User: The target is a bacterial cyclic nucleotide-binding domain-containing protein, possibly just one domain of it.

Target sequence: MKTLYENFFKPNLSENPILSVLSKIPIFKNLSPKELKEVGRLIHERRYKKDESIFKKMAPAEGMYVIIEGKVEIKDPENGFIFATLGSGDFFGELALLDEEPRTATAVSIEPSKLVGFFKTDLLTLMDRNPKTGNKIMLDLSRVLGERLRRTNLELSKLQ

Starting minibinder: GRRRRLSRRERRRLRRRIMRQLRRLRARLRRYDTSEARIVVALIRFAERLDRQGSFDPRAFRVIVRLAREVIAQERRR

This is the structural model for those sequences.
Amino acid sequence: MKTLYENFFKPNLSENPILSVLSKIPIFKNLSPKELKEVGRLIHERRYKKDESIFKKMAPAEGMYVIIEGKVEIKDPENGFIFATLGSGDFFGELALLDEEPRTATAVSIEPSKLVGFFKTDLLTLMDRNPKTGNKIMLDLSRVLGERLRRTNLELSKLQ
Amino acid sequence: GRRRRLSRRERRRLRRRIMRQLRRLRARLRRYDTSEARIVVALIRFAERLDRQGSFDPRAFRVIVRLAREVIAQERRR
């Protein structure tokens, strides 16, 4: 059965399942197919076994990850609190594209998983080689972060 | 862009104004040791990198100006 979503994307994207997932990620969604292929040349494919850490709290933060298949838990290893459980099409760690502070949580694969990494060094390479694409990603990243900031301020200020 | 096209001279003047704003905002943000301030400083540094490569985008850069001002206002209330 074909969905309306599958018909939205050109055959080239449907022939590359990783690019199809990336095209839906907020910081990549406004890229043309050609620009998305440039991102695809820079991403890092990774596979994880059940219970394998993708990154640990306090480790250096290299960038973001996108889940192609599998399931990931984001947790505080000190008290076991689970911040999120993520599956195919989800992403995490995007603040590491901007913030140089260590990871604030541990990400663990809870079943066999395939992820792709997109790191700060990849973003810098993209900006150097294709600055128009870099501008689009920077704009979308700025909007996502602006929405987060404004949502947090609204919740804190609460109509008290 | 682009409801009204700017002349080359107008674009240069706009660029200089926005980049001066970003430079001043980056200096002010460095007074704070918060994730929000560091993140916006990083965005400004990316904008400066793209500008040096000739890729000035006033829509993107103005969003960063606004975000920087919002963070500074938030920090002043703390």
């Amino acid at each position: 059965m074909k969905t309306l979503y599958e018909n939205f994307f050109k055959p080239n994207l449907s022939e590359n399942p990783i690019l199809s997932v990336l095209s839906k990620i907020p910081i990549f969604k406004n890229l043309s197919p050609k620009e998305l292929k440039e991102v695809g040349r820079l991403i890092h494919e990774r596979r994880y076994k059940k219970d394998e850490s993708i990154f640990k709290k306090m480790a250096p933060a290299e960038g973001m990850y996108v889940i192609i298949e599998g399931k990931v838990e984001i947790k505080d290893p000190e008290n076991g609190f689970i911040f999120a459980t993520l599956g195919s099409g989800d992403f995490f760690g995007e603040l590491a594209l901007l913030d140089e502070e260590p990871r604030t949580a541990t990400a663990v694969s809870i079943e066999p998983s395939k992820l792709v990494g997109f790191f700060k060094t990849d973003l810098l390479t993209l900006m150097d080689r294709n600055p128009k694409t870099g501008n689009k990603i920077m704009l979308d990243l700025s909007r996502v972060l602006g929405e987060r900031l404004r949502r947090t301020n609204l919740e804190l200020s609460k109509l008290q | 862009g682009r409801r009204r096209r700017l002349s080359r001279r107008e674009r240069r003047r706009l660029r200089r104004r926005i980049m001066r704003q970003l430079r001043r905002l980056r200096a002010r943000l460095r007074r704070y040791d918060t994730s929000e301030a560091r993140i916006v400083v990083a965005l400004i540094r990316f904008a400066e990198r793209l500008d040096r490569q000739g890729s000035f985008d006033p829509r993107a850069f103005r969003v960063i100006v606004r975000l920087a001002r919002e963070v500074i206002a938030q920090e002043r209330r703390r």

What is the site like?

Model: It is mostly helical, with hydrophobic target residues such as Leu98, Met127, Met138 and Leu145 among polar ones such as Asp99, Asp128 and Asn135. The 78-residue binder meets it with its second and third helices and their connecting loop; any residue numbered above 78 is the target's. All structures and binding effects here are computed, not measured.

User: With the starting design as the template, what does Leu50→Glu do?

Model: It causes a large predicted loss. Leu50, in helix 2, rests against target Met127, Pro131, Asn135 and Met138. Glutamate keeps only the first two, and its charge probably suits this largely nonpolar patch poorly.

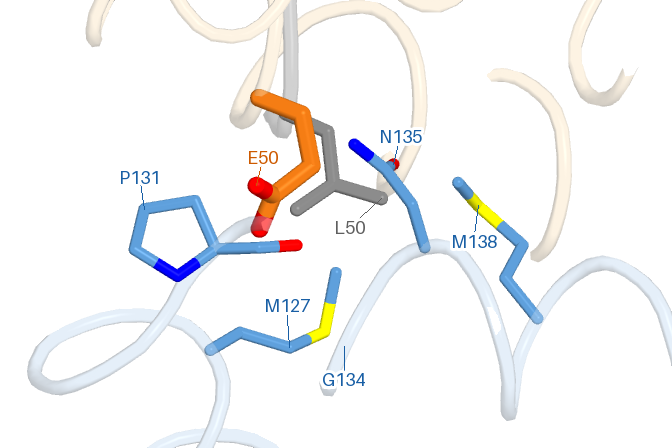
Leu50→Glu, with the old side chain gray, the new one orange, and target Met127, Pro131, Asn135 and Met138 blue. Only one of the repeated predictions is pictured each time, with dashes for its possible hydrogen bonds; the text follows the consensus of the predictions, so the two can differ.

User: What about Asp57→Met, Arg59→Asp and Ala60→Leu?

Model: Predicted affinity decreases sharply. In the template, loop residue Asp57 touches target Asn135, while Ala60 and, faintly, Arg59 meet Leu139 from helix 3. The variant cannot be placed reliably, so the cause is unclear.

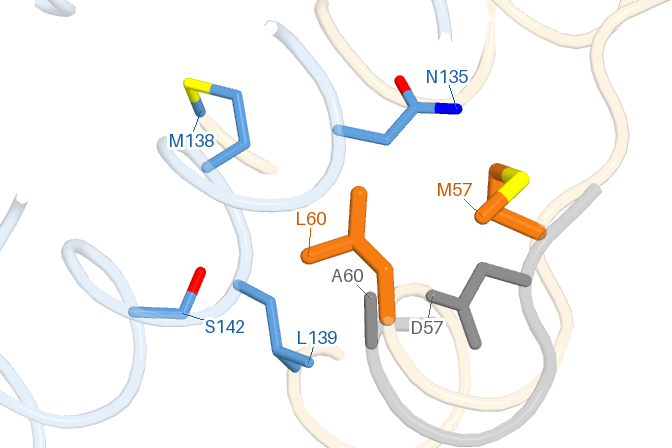
Ala60→Leu and Asp57→Met beside target Asn135 and Leu139.

User: And Leu50→Met, Asp57→His and Glu70→Arg?

Model: These are predicted to impair binding severely, leaving its geometry uncertain. Arginine would replace Glu70's salt bridge to target Arg150 with like charges, but the other two swaps, both near Asn135, could matter as much.

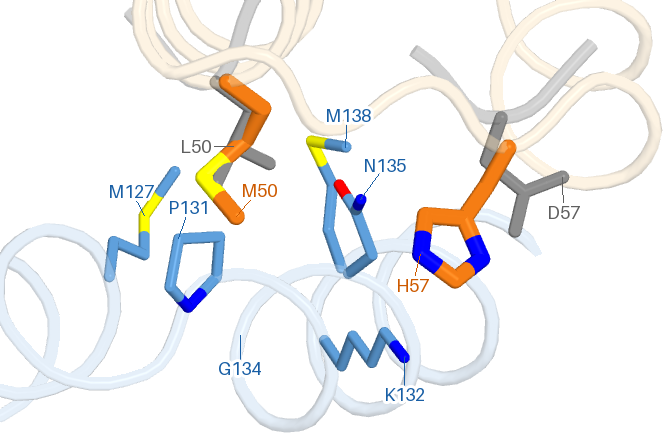
Leu50→Met and Asp57→His near target Met127, Asn135 and Met138.

User: How does Ile39→Phe fare?

Model: Predicted affinity increases, and this variant becomes the template. Phenylalanine keeps this helix 2 position's contacts with target Leu98, Asp99 and Leu145 and also reaches Leu95, suggesting that the ring fills a hydrophobic hollow more fully. Elsewhere, Phe46 gains target Met138, while Val63 loses Ser142 and Glu70 loses its salt bridge.

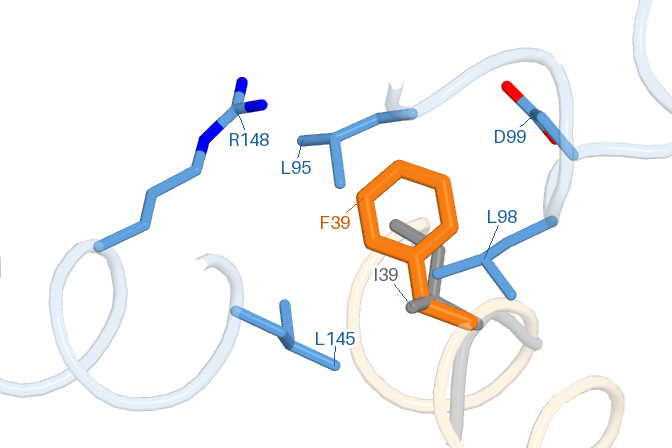
Ile39→Phe among target Leu95, Leu98, Asp99 and Leu145.

User: What happens with Arg49→His?

Model: The predicted loss is large. Arg49, in helix 2, lies along target Leu124 and Met127 and forms a salt bridge with Asp128. Shorter, mostly neutral histidine probably cannot do both jobs, though there is no dependable structure to check.

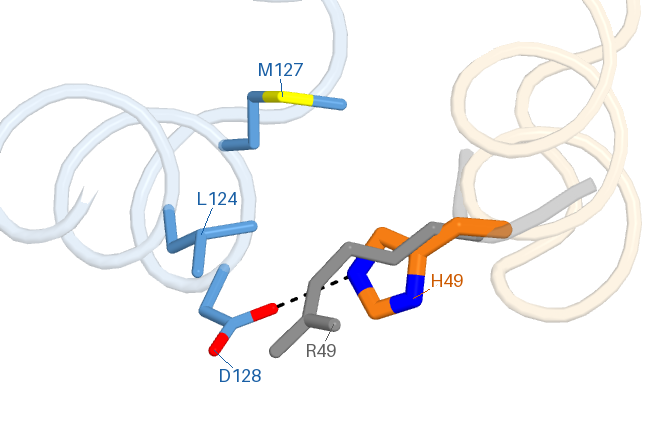
Arg49→His with target Leu124, Met127 and Asp128.

User: What of Ala47→Thr, Ser55→Met and Glu70→Asp?

Model: Predicted affinity decreases steeply, and the binder's placement is uncertain. Methionine lacks the hydroxyl that loop residue Ser55 offers target Asn135, and threonine might crowd Met138, but neither effect is isolated.

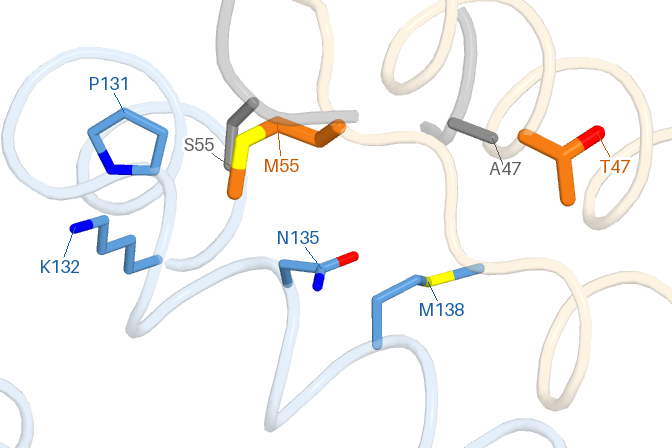
Ser55→Met and Ala47→Thr near target Pro131, Asn135 and Met138.

User: And Glu36→Gln, Leu67→Pro and Gln74→Glu?

Model: Together they give a large predicted loss, with no trustworthy arrangement. Template Leu67 sits against target Ser142 and Leu145, while Glu36 and Gln74 lie by Leu149. Proline may disrupt helix 3, since it cannot donate a backbone hydrogen bond.

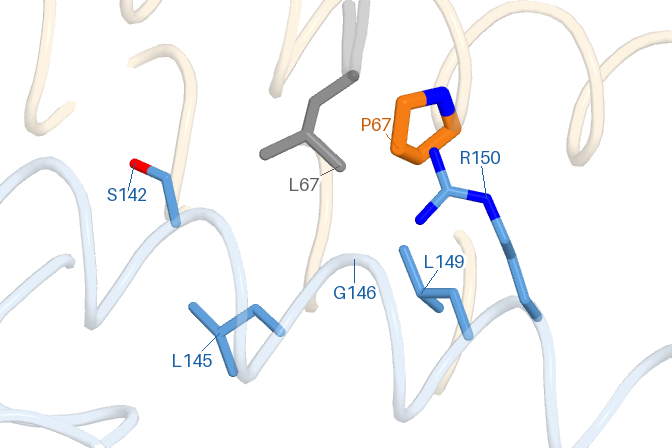
Leu67→Pro beside target Ser142, Leu145 and Gly146.

User: What does Glu70→Asp do alone?

Model: It is predicted to impair binding greatly. Glu70, in helix 3, only grazes target Leu149 and Arg150, and the shorter aspartate grazes just Leu149. So small a contact change does not explain the result.

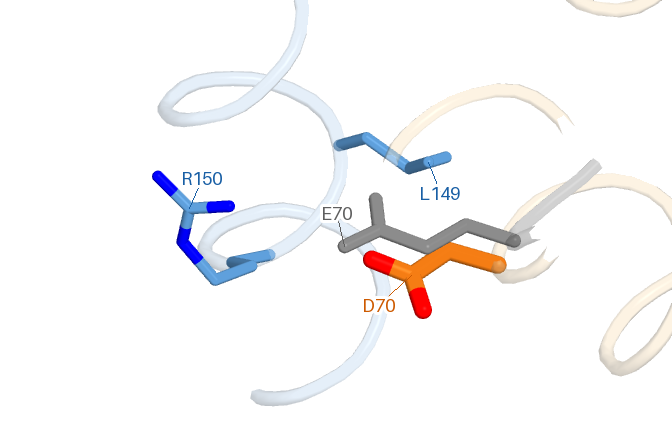
Glu70→Asp near target Leu149 and Arg150.

User: How about Val40→Ser, Leu43→Ile and Ala47→Val?

Model: A large predicted loss follows. These helix 2 positions face target Leu145, Leu98 with Ser142, and Met138, respectively. Added polarity or β-branching could spoil the fit, but the modelled complex is too uncertain to say.

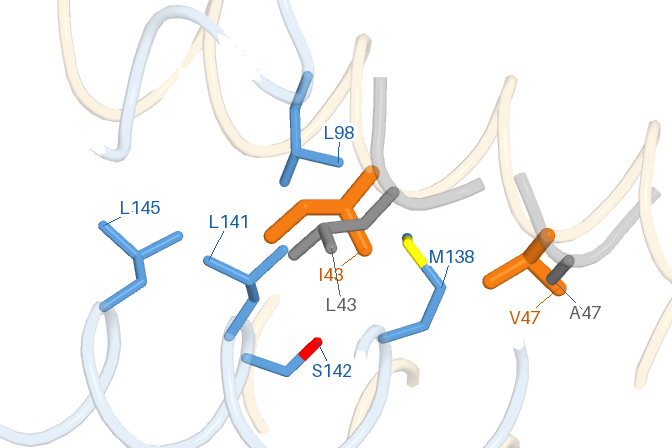
Leu43→Ile and Ala47→Val with target Leu98, Met138 and Ser142.

User: And Leu50→Ile?

Model: Predicted affinity decreases. Isoleucine retains target Met127, Asn135 and Met138 but trades Pro131 for Gly134, and binder Ser55 loses a hydrogen bond to Asn135, as it does with Glu50. Shape apparently matters here alongside hydrophobicity.

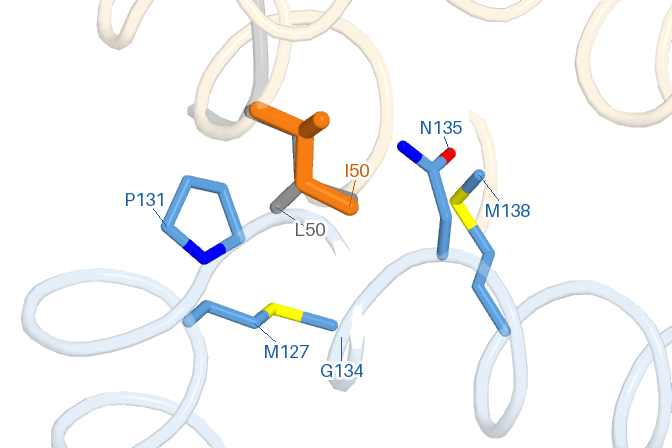
Leu50→Ile among target Met127, Pro131, Gly134 and Asn135.

User: What about Arg45→Tyr, Phe46→Tyr and Glu70→Asp?

Model: Predicted binding is essentially unchanged, so the template stays. In helix 2, Tyr46 keeps phenylalanine's hydrophobic contacts and adds a hydrogen bond to the target's Leu97 backbone, while Tyr45 newly brushes Leu124. Asp70 has no stable partner. The tyrosines may offset the cost it carries alone.

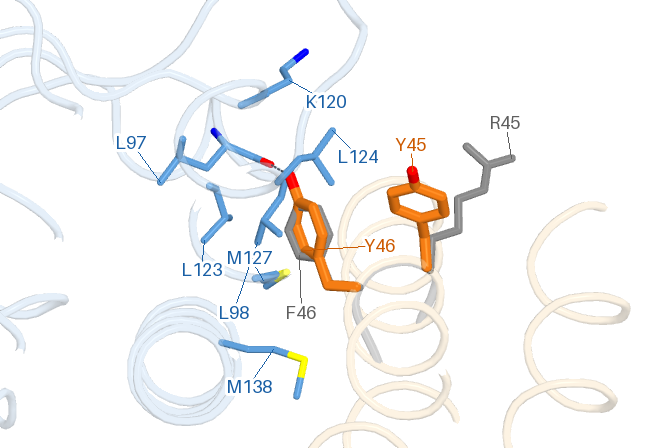
Phe46→Tyr and Arg45→Tyr near target Leu97, Leu98 and Leu124.

User: What do Ala47→Lys, Leu50→Phe and Ser55→Gly do?

Model: They are predicted to impair binding substantially. Lys47 gains a hydrogen bond to target Asn135, but Gly55 loses serine's bonds to it, and positions 47 and 50 both leave Met138. New contacts elsewhere, including Leu43 with Met138, seem not to compensate.

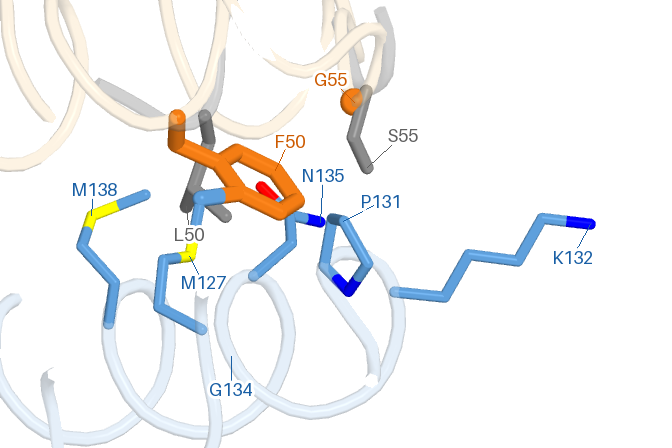
Leu50→Phe and Ser55→Gly beside target Pro131, Asn135 and Met138.

User: And Ser35→Gln, Val63→Ala and Gln74→Thr?

Model: This variant is predicted to improve binding and becomes the template. Gln35, in helix 2, hydrogen-bonds to target Arg148, where serine had no lasting contact. In helix 3, Ala63 touches Leu139 more lightly than valine, and Thr74 grazes Asn153 but no longer Leu149. The new bond is a plausible cause, though no variant isolates it.

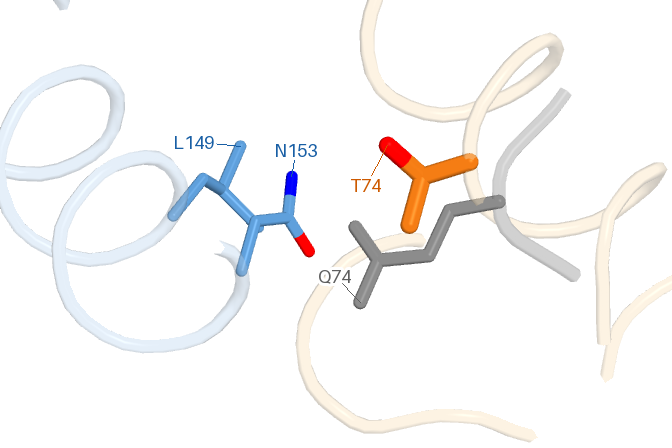
Gln74→Thr near target Leu149 and Asn153.

User: How do Ala60→Val, Phe61→Leu and Leu67→Gln fare?

Model: Predicted affinity decreases markedly. Val60 shifts from target Leu139 to Asn135, and Gln67 exchanges leucine's packing for a hydrogen bond to the Gly146 backbone. Binder positions 47, 50, 61 and 64 all lose Met138, which may outweigh the contacts gained elsewhere.

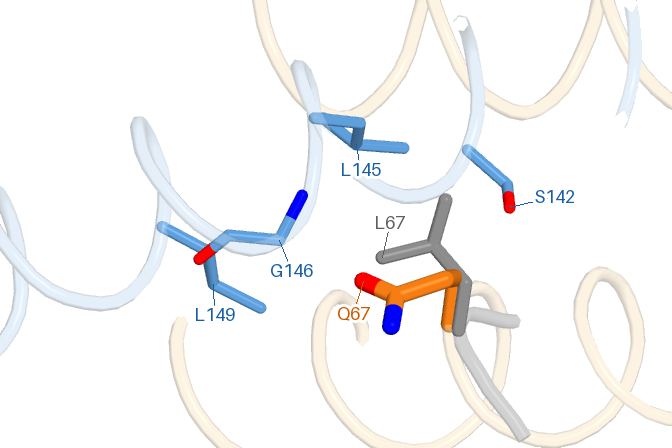
Leu67→Gln with target Ser142, Leu145 and Gly146.

User: What about Ile64→Val?

Model: Predicted affinity holds about level, and the template keeps isoleucine. The smaller valine still reaches target Met138 from helix 3, so the extra carbon appears dispensable.

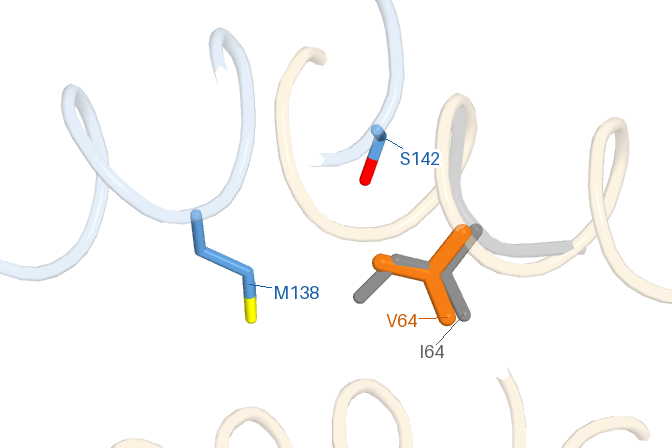
Ile64→Val beside target Met138 and Ser142.

User: And Glu36→Asp, Ala42→Gly and Val71→Ala?

Model: There is little predicted change, and the swaps are not kept. Asp36 turns a glancing contact with target Arg148 into a salt bridge, and both it and Ala71 settle against Leu149, while Gly42 loses most contact with Leu98. These effects may cancel.

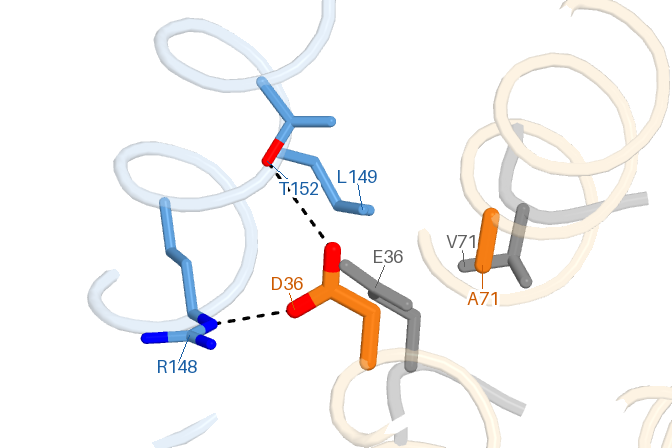
Glu36→Asp and Val71→Ala near target Arg148 and Leu149.

User: What happens with Gln35→Trp, Leu67→His and Val71→Phe?

Model: The result is a large predicted loss. Trp35 leans on target Arg148 without glutamine's hydrogen bond. His67 keeps leucine's partners and bonds to the Ser142 backbone, and Phe71 meets Leu149 more fully. However, Phe39 loses target Asp99 and Phe46 loses Leu124, so the added bulk may displace helix 2.

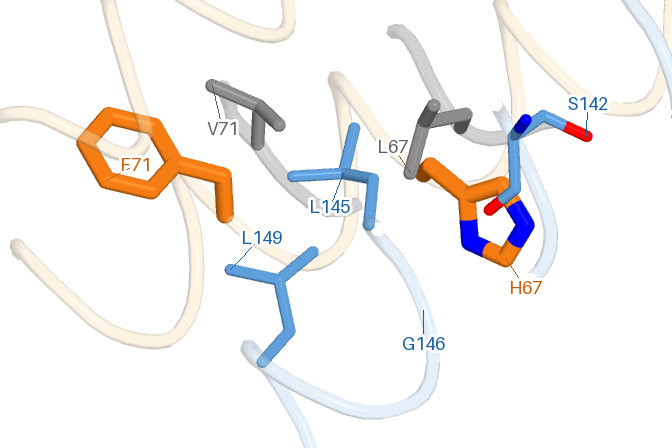
Leu67→His and Val71→Phe with target Ser142, Leu145 and Leu149.

User: How about Arg38→Ala, Val40→Phe and Leu67→Thr?

Model: Predicted affinity decreases greatly. Alanine removes a helix 2 salt bridge to target Asp99 and a contact with Glu101, Thr67 only skims Ser142 and Gly146, and Gln35 loses its bond to Arg148. Phe40's closer contact with Leu145 apparently cannot make up for this.

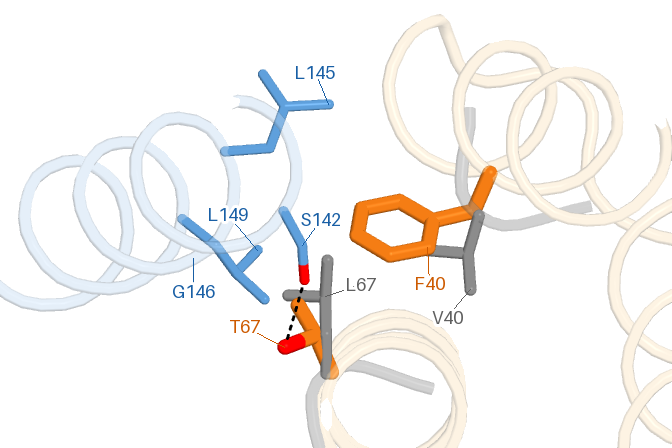
Leu67→Thr and Val40→Phe near target Ser142, Leu145 and Gly146.

User: Which design is best overall?

Model: The one carrying Ser35→Gln, Ile39→Phe, Val63→Ala and Gln74→Thr, which has a confidently modelled interface and a large predicted gain over the start.

Its sequence: GRRRRLSRRERRRLRRRIMRQLRRLRARLRRYDTQEARFVVALIRFAERLDRQGSFDPRAFRAIVRLAREVIATERRR

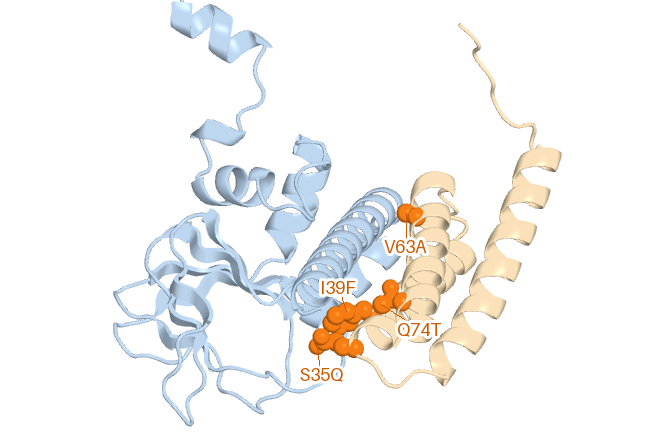
The whole final complex, with the target pale blue, the binder pale orange and side chains that differ from the start as orange spheres.

User: What does this target want from a binder?

Model: The predictions favor a hydrophobic face on helix 2: phenylalanine at 39 reaching target Leu95, an aromatic ring at 46, and leucine at 50 against Met127 and Met138. Binder Leu43, Ala47, Phe61, Ile64 and Leu67 extend that surface, with valine also tolerated at 64.

Around it, they favor polar pairings: Arg49 with target Asp128 and, on evidence from combined swaps only, Arg38 with Asp99, Ser55 with Asn135 and Gln35 with Arg148.

They disfavor glutamate or isoleucine at 50, histidine at 49 and aspartate alone at 70. Every variant replacing Ala47, Ser55 or Leu67 also shows a large predicted loss, so these are best kept, although other swaps always accompany their replacement.